The starting design is a nanobody that lies against a mostly helical surface of an Atribacterota protein, the Na+-translocating membrane potential-generating system MpsC domain-containing protein. Structures and outcomes alike are computed predictions, with no assay behind them.

Target sequence: MKKKSELESQISSTLIQFEKEYMGRGPVDIKTYLFDDIVFIRLKGVLTKAETQLASGGSKDNRDLIKRVRIELLEKGRPLLEAIIENILNRKVVSLHTDISTRTGERLIIFTLNEPLNDLV

Starting nanobody: EVQLVESGGGLVQPGGSLRLSCAASGYTSSIDLTGWYRQAPGKGREFVAAILKNGKIVYADSVKGRFTISRDNSKNTVYLQMNSLRAEDTAVYYCAASNLGSPAKTYWGQGTQVTVSS

A model of the two together, with the target as the first chain:
């Protein structure tokens, strides 16, 4: 039996690699929380300096474009990411919810699972 | 630690087929998944297909039904059969092998060019 903290660390490490491969750089900070049927992942510092400048100096359209590009990149890798989460947790992913704040450079990624994680210690 | 060598790329007409190979050597017992990624000029790297150690297979939506990933454990080789190729499949195809530990580690091949043109 793996400990909850070990699984959280494993998921965080995987997300760092995913962010590097699909978004061009890893986050400044990441934290994963496992509770009930939820995988909650908070990433900080996910925007590049160029994206941050574009968001702060541009119109609402520029900020929306940054969000759309980031969502599209995630969707292209989503089947792989879900398969990895399912493999680590021995569960099925039911849904994925995500958003990015162009104001703070923070991303949230939330998976919901088919069964609670009540076999963790 | 793990070395990956891709082969099988080339020039092919639309509608054609190619089979890519990824031969792994070194410390391969630690690998939890092996997959294919591609990168077209001026674009970011895109997931294509992967096979996990337990045999589970996953595809990107853009290639599902046209591409097939398979594995021959006796040769430490993973294959990507690409059928019904289209111009938008033109890219450098990379093999990658991952240990899903803490920390996770991914090893990359050098890539093989696939060009689909009439």
């Amino acid at each position: 039996m793996k400990k909850k903290s070990e699984l959280e660390s494993q998921i965080s490490s995987t997300l760092i690699q995913f962010e590097k491969e699909y978004m061009g750089r890893g986050p400044v900070d990441i934290k994963t929380y496992l509770f009930d049927d939820i995988v909650f992942i908070r990433l900080k510092g996910v925007l590049t300096k160029a994206e941050t400048q574009l968001a702060s100096g541009g119109s609402k359209d520029n900020r929306d474009l940054i969000k759309r590009v980031r969502i599209e990149l995630l969707e292209k890798g989503r089947p792989l990411l879900e398969a990895i989460i399912e493999n680590i947790l021995n569960r099925k992913v039911v849904s994925l919810h995500t958003d990015i704040s162009t104001r703070t450079g923070e991303r949230l990624i939330i998976f919901t699972l088919n069964e609670p994680l009540n076999d963790l210690v | 630690e793990v070395q990956l060598v891709e082969s099988g790329g080339g020039l092919v007409q639309p509608g054609g087929s190619l089979r890519l190979s990824c031969a792994a050597s070194g410390y391969t017992s630690s690998i939890d998944l092996t997959g294919w990624y591609r990168q077209a000029p001026g674009k970011g790297r895109e997931f294509v297909a992967a096979i996990l150690k337990n045999g589970k297979i996953v595809y990107a939506d853009s290639v599902k039904g046209r591409f097939t990933i398979s594995r021959d454990n006796s040769k430490n080789t993973v294959y990507l059969q690409m059928n019904s190729l289209r111009a938008e499949d033109t890219a450098v195809y990379y093999c990658a092998a991952s240990n899903l530990g803490s920390p996770a580690k991914t090893y990359w091949g050098q890539g093989t060019q696939v060009t689909v043109s009439s």

Numbering is sequential along each chain and follows no antibody scheme. The binder's CDR3 runs along target Ser9, Gln10 and Ser13 and reaches Ile84, which Leu33 of CDR1 also touches. CDR2 covers a helical stretch of the target from Pro79 to Asn87, with binder Lys56 forming a salt bridge to Glu86. In the framework, Tyr37 and Phe47 rest on target Tyr22 and Leu80, while Arg45 and Trp108 meet target Glu21. All edits are to the binder, and each variant is compared with the baseline, the best design so far, which is initially this one.

The first variant, Ala50→Tyr with Ala104→Gly, ranks far lower. Ala50 in CDR2 only grazes target Leu80, while Ala104 in CDR3 sits on target Ser13 and hydrogen-bonds to it through the backbone. The variant cannot be placed reliably, but tyrosine may crowd the interface, or glycine may loosen the loop.

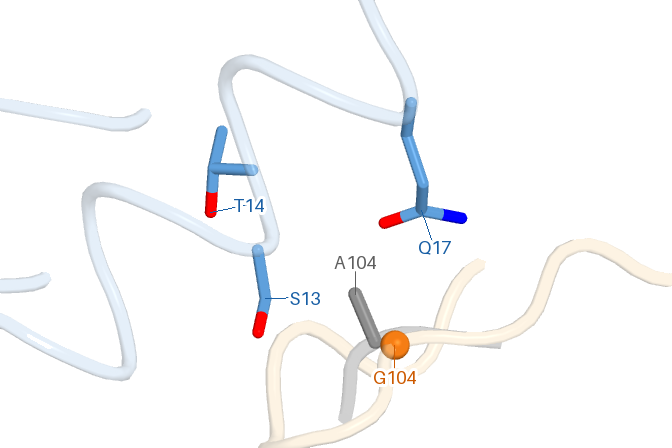
Ala104→Gly near target Ser13, Thr14 and Gln17, with the old side chain in gray, the new in orange and target residues in blue. Only one of the repeated predictions is pictured each time, with dashes for its possible hydrogen bonds; some don't hold up in repeat predictions, and the text doesn't count them.

Ala50→Gln with Pro103→Leu also ranks far lower. The original residues brush target Leu80 and Ser13 respectively, and the variant has no dependable pose. A light contact need not mean spare room at position 50, and the CDR3 proline may help shape its loop.

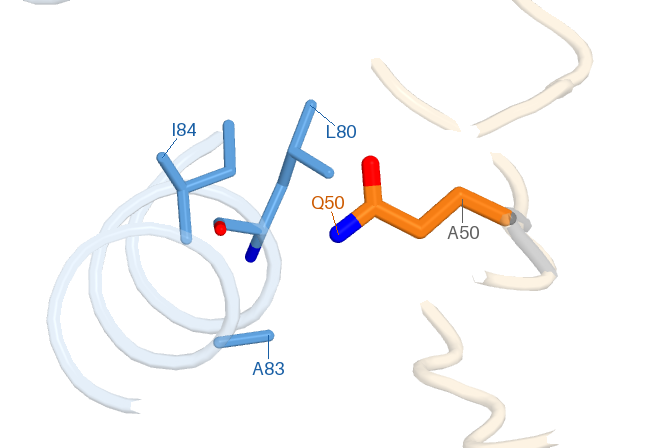
Ala50→Gln, overlaid on the baseline pose, near target Leu80, Ala83 and Ile84.

Val58→Phe with Pro103→Ile ranks far below the baseline. Val58 in CDR2 nestles against target Pro79, Leu80 and Ala83, where a ring may not fit. With the proline also gone and the pose uncertain, either edit could be responsible.

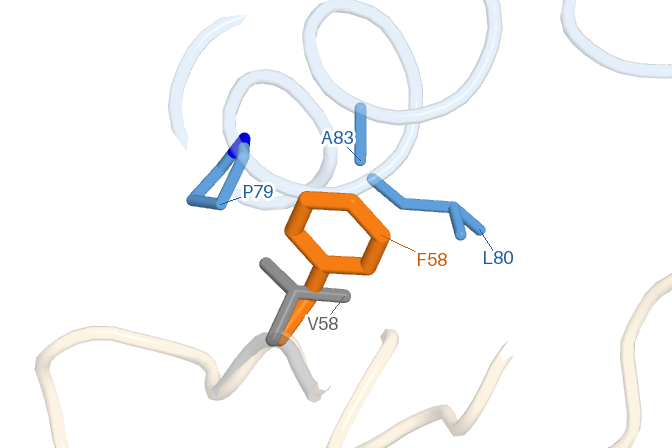
Val58→Phe, overlaid on the baseline pose, near target Pro79, Leu80 and Ala83.

Ser98→Gln ranks higher and is carried forward. The CDR3 serine makes no consistent target contact, and the longer glutamine just reaches target Ile84. Meanwhile, binder Glu46 loses its contact with target Lys76. These small changes do not explain the gain.

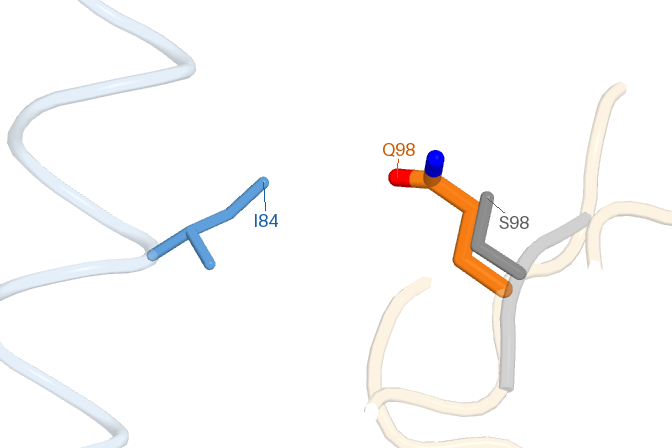
Ser98→Gln beside target Ile84.

With Ser102→His and Ala104→Gln, both in CDR3, the design ranks lower. Histidine touches target Ser9 as serine does. Gln104 gives up the backbone hydrogen bond to target Ser13 but bonds to Thr14 and the backbone of Gln10. In the framework, Tyr37 leaves target Leu80 and Phe47 loses its backbone hydrogen bond to Tyr22, so the new bonds may come with a shift in the overall fit.

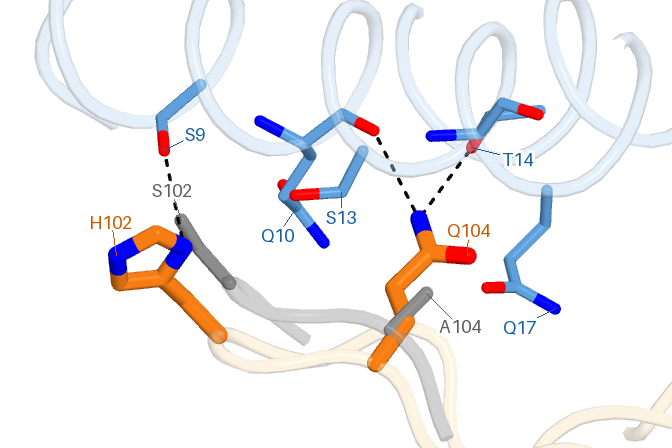
Ser102→His and Ala104→Gln near target Ser9, Gln10, Ser13 and Thr14.

Leu100→Phe with Ser102→Ile ranks higher, and both edits join the baseline. Leu100 in CDR3 leans on target Ile84 and forms a backbone hydrogen bond to Gln10. Phenylalanine keeps both and spreads across Gln10, Thr14, Asn87 and Ile88. Ile102 touches target Gln10 as well as Ser9, and binder Thr106 gains a hydrogen bond to target Gln17. Broader nonpolar packing is a plausible reason, though the two edits' shares are unknown.

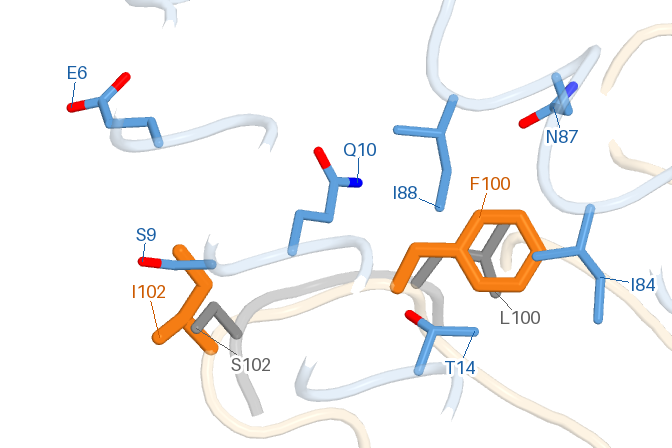
Leu100→Phe and Ser102→Ile among target Ser9, Gln10, Thr14, Ile84, Asn87 and Ile88.

Combining Leu52→Phe with Lys105→Glu gives a variant that ranks higher and becomes the baseline. In CDR2, Leu52 contacts target Ala83 and Asn87, and the ring adds Ile84. Binder Val58 also picks up a contact with Ala83. Position 105 in CDR3 has no lasting target contact with either charge, so the ring is the more visible explanation, although an effect of the charge reversal cannot be excluded.

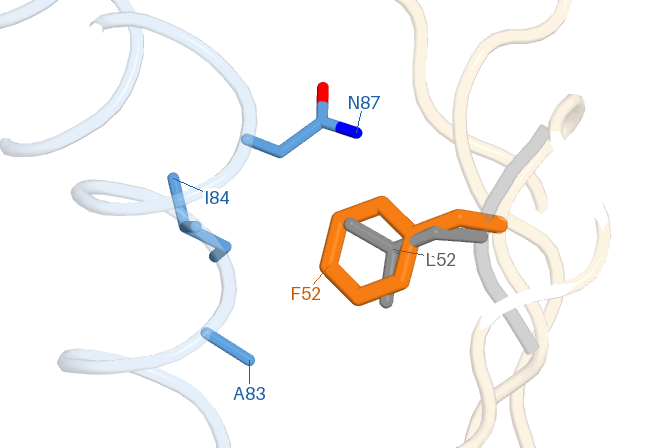
Leu52→Phe against target Ala83, Ile84 and Asn87.

Val58→Ile, on its own, ranks lower. Both side chains touch target Pro79 and Ala83, so the contacts offer no explanation. The extra carbon may be awkward in a site that valine already fills.

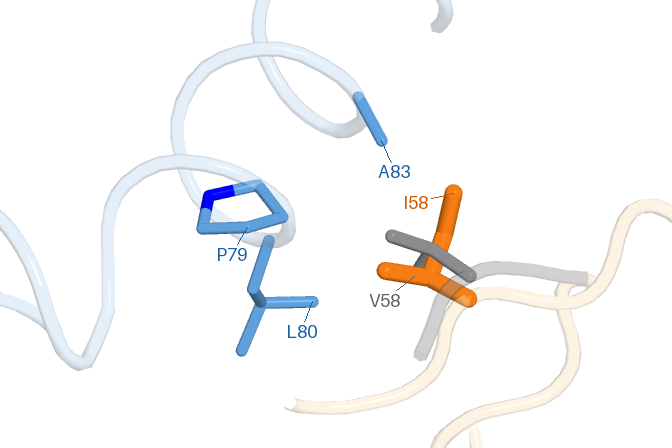
Val58→Ile beside target Pro79, Leu80 and Ala83.

Val58→Asp ranks far lower. Aspartate stays on target Pro79 and hydrogen-bonds to the backbone of Leu80, but loses Ala83. One hydrogen bond probably cannot repay the cost of taking a charged group out of water and setting it against a nonpolar patch.

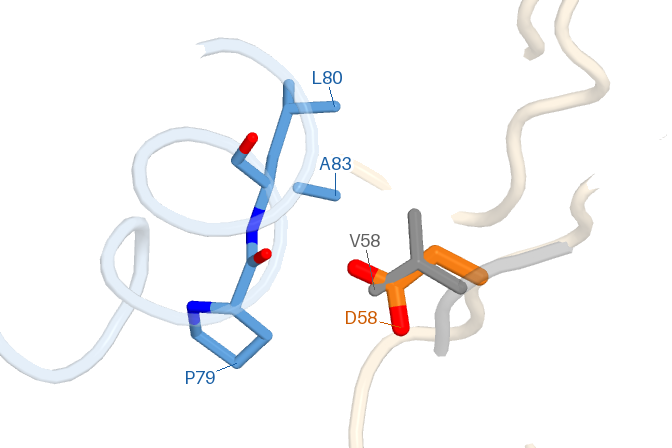
Val58→Asp beside target Pro79, Leu80 and Ala83.

The pair Asn54→Ser and Ile102→Asn ranks below the baseline. Position 54 in CDR2 skims target Asn87 either way. Asn102 trades isoleucine's packing against target Ser9 and Gln10 for glancing contacts with Ser9 and Ser13, which seems the likelier cost. Binder Phe47 regains its backbone hydrogen bond to target Tyr22, evidently without making up the difference.

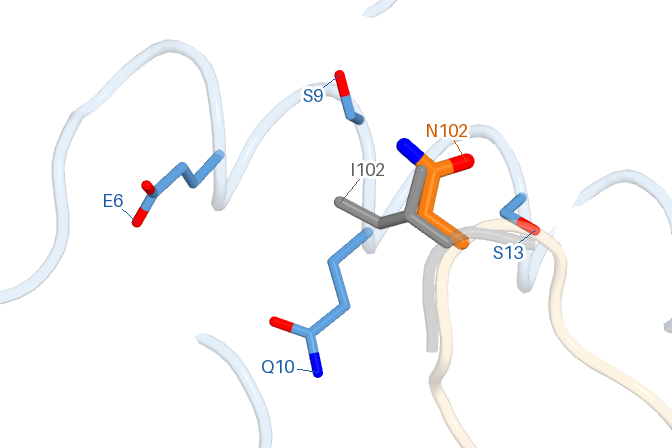
Ile102→Asn near target Ser9, Gln10 and Ser13.

Phe52→Trp with Val58→Thr ranks far lower. Tryptophan meets the same target residues as phenylalanine (Ala83, Ile84 and Asn87), while threonine keeps Ala83 but loses Pro79. Binder Leu33 also comes off target Ile84, and Ile102 off Gln10. The larger ring may push its neighbors away, or threonine's hydroxyl may suit the nonpolar site poorly.

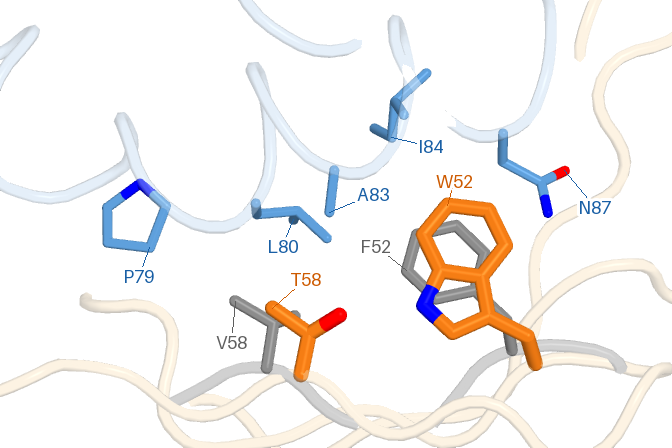
Phe52→Trp and Val58→Thr along target Pro79, Leu80, Ala83, Ile84 and Asn87.

Leu33→Trp together with Phe52→Tyr ranks far lower too. Both original side chains press on target Ile84, so enlarging them together could overcrowd that spot. The predicted pose is too uncertain to check this.

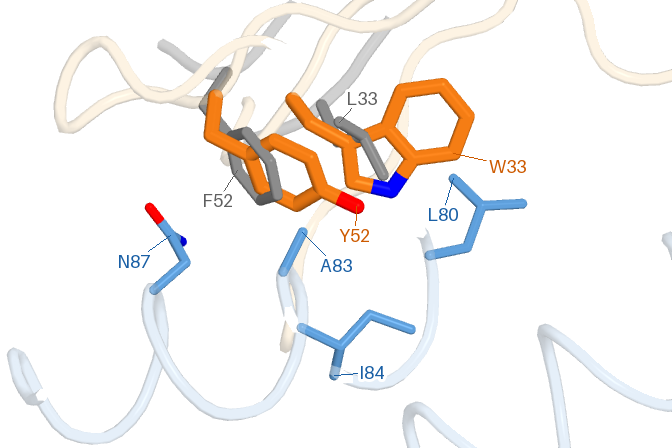
Leu33→Trp and Phe52→Tyr near target Leu80, Ala83, Ile84 and Asn87.

Restoring two starting residues with Phe52→Leu and Phe100→Leu gives a design that ranks lower. Leu52 holds only target Asn87. Leu100 keeps target Ile84 and the backbone hydrogen bond to Gln10, but loses the ring's wider coverage. Since Ile102 and Glu105 remain, the phenylalanines matter as a pair, though one might contribute more than the other.

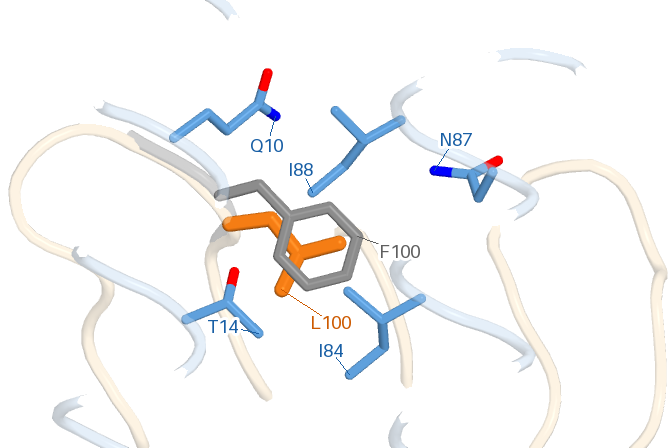
Phe100→Leu among target Gln10, Thr14, Ile84, Asn87 and Ile88.

Phe52→Arg with Gln98→Ser ranks far lower and yields no trustworthy pose. It puts a charge where the ring covers target Ala83, Ile84 and Asn87, and removes a glutamine that in this baseline lightly touches target Gln17. Arginine is a natural suspect, but the other edit undoes an earlier gain and may share the blame.

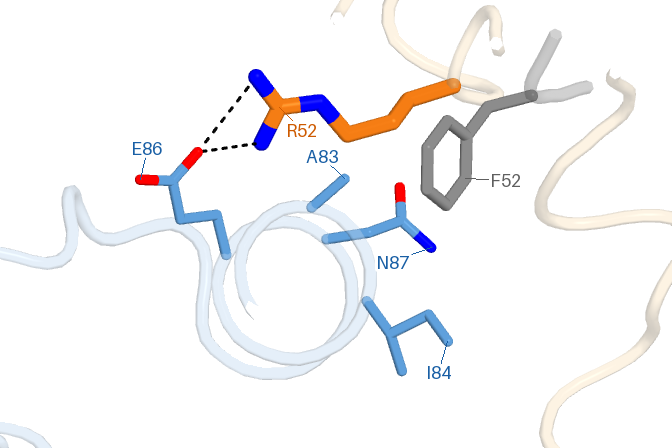
Phe52→Arg near target Ala83, Ile84, Glu86 and Asn87.

With Val58→Ile and Phe100→Arg, the variant ranks far lower. Ile58 adds target Leu80 to its contacts, but Arg100 retains only Ile88 and loses the backbone hydrogen bond to Gln10. Binder Lys56 is no longer close to the like-charged target Lys92, which brings no rescue. Val58→Ile alone costs less, suggesting that arginine is a poor substitute for the ring.

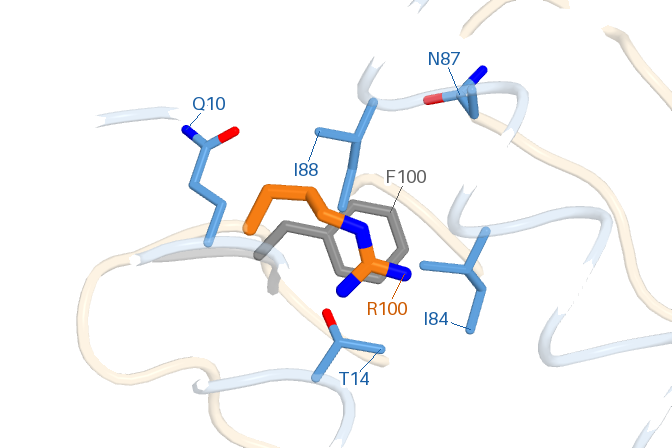
Phe100→Arg among target Gln10, Thr14, Ile84, Asn87 and Ile88.

Ile102→Tyr ranks lower. Tyrosine stays on target Ser9 but loses Gln10, and binder Thr106 loses its hydrogen bond to target Gln17, although the bond from Phe47 to Tyr22 returns. A compact, branched side chain appears to fit this helix surface better than a large ring.

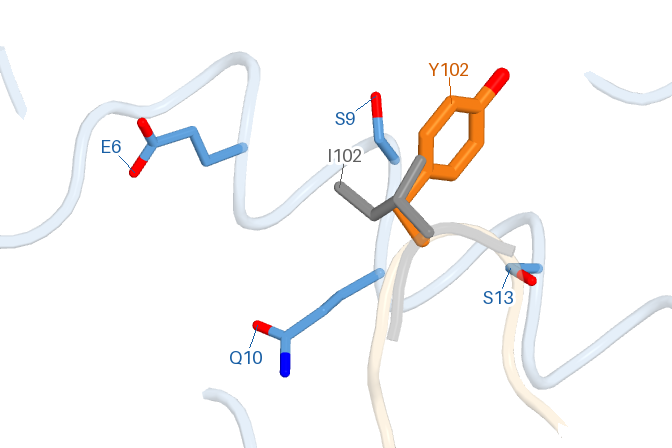
Ile102→Tyr near target Glu6, Ser9, Gln10 and Ser13.

The best design overall carries Leu52→Phe, Ser98→Gln, Leu100→Phe, Ser102→Ile and Lys105→Glu. It ranks far higher than the start, and its interface is predicted with confidence.

Final nanobody: EVQLVESGGGLVQPGGSLRLSCAASGYTSSIDLTGWYRQAPGKGREFVAAIFKNGKIVYADSVKGRFTISRDNSKNTVYLQMNSLRAEDTAVYYCAAQNFGIPAETYWGQGTQVTVSS

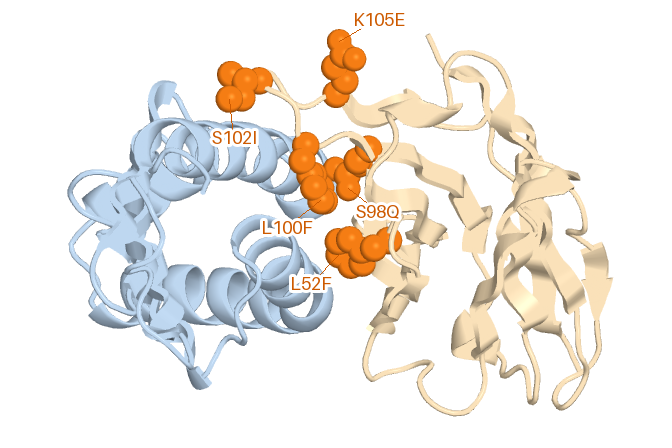
The final complex, with the target in pale blue, the binder in pale orange and the side chains that differ from the start as orange spheres.

Against this target, the predictions favor well-fitted nonpolar packing around its Ile84. Binder Phe100 spans from target Gln10 and Thr14 to Ile84, Asn87 and Ile88, while Phe52 covers Ala83, Ile84 and Asn87, with Leu33 alongside. Position 58 does best as a small nonpolar valine on target Pro79 and Ala83, and position 102 as isoleucine on Ser9 and Gln10. Glutamine is preferred to serine at 98, for unclear reasons.

The favored design also keeps hydrogen bonds from binder Phe100, Ala104 and Thr106 to target Gln10, Ser13 and Gln17, and salt bridges from binder Arg45 and Lys56 to target Glu21 and Glu86. Framework Tyr37, Phe47 and Trp108 supply further packing, though their roles are untested by edits.

The predictions argue against charge at binder positions 52, 58 and 100, extra bulk at 33, 50 and 58, rings larger than phenylalanine at 52, tyrosine at 102, and replacing Pro103 or Ala104. Many of these warnings rest on paired edits, and the firmest are the single edits at 58 and 102, where snug aliphatic side chains come out ahead of larger ones even when nonpolar contact is preserved.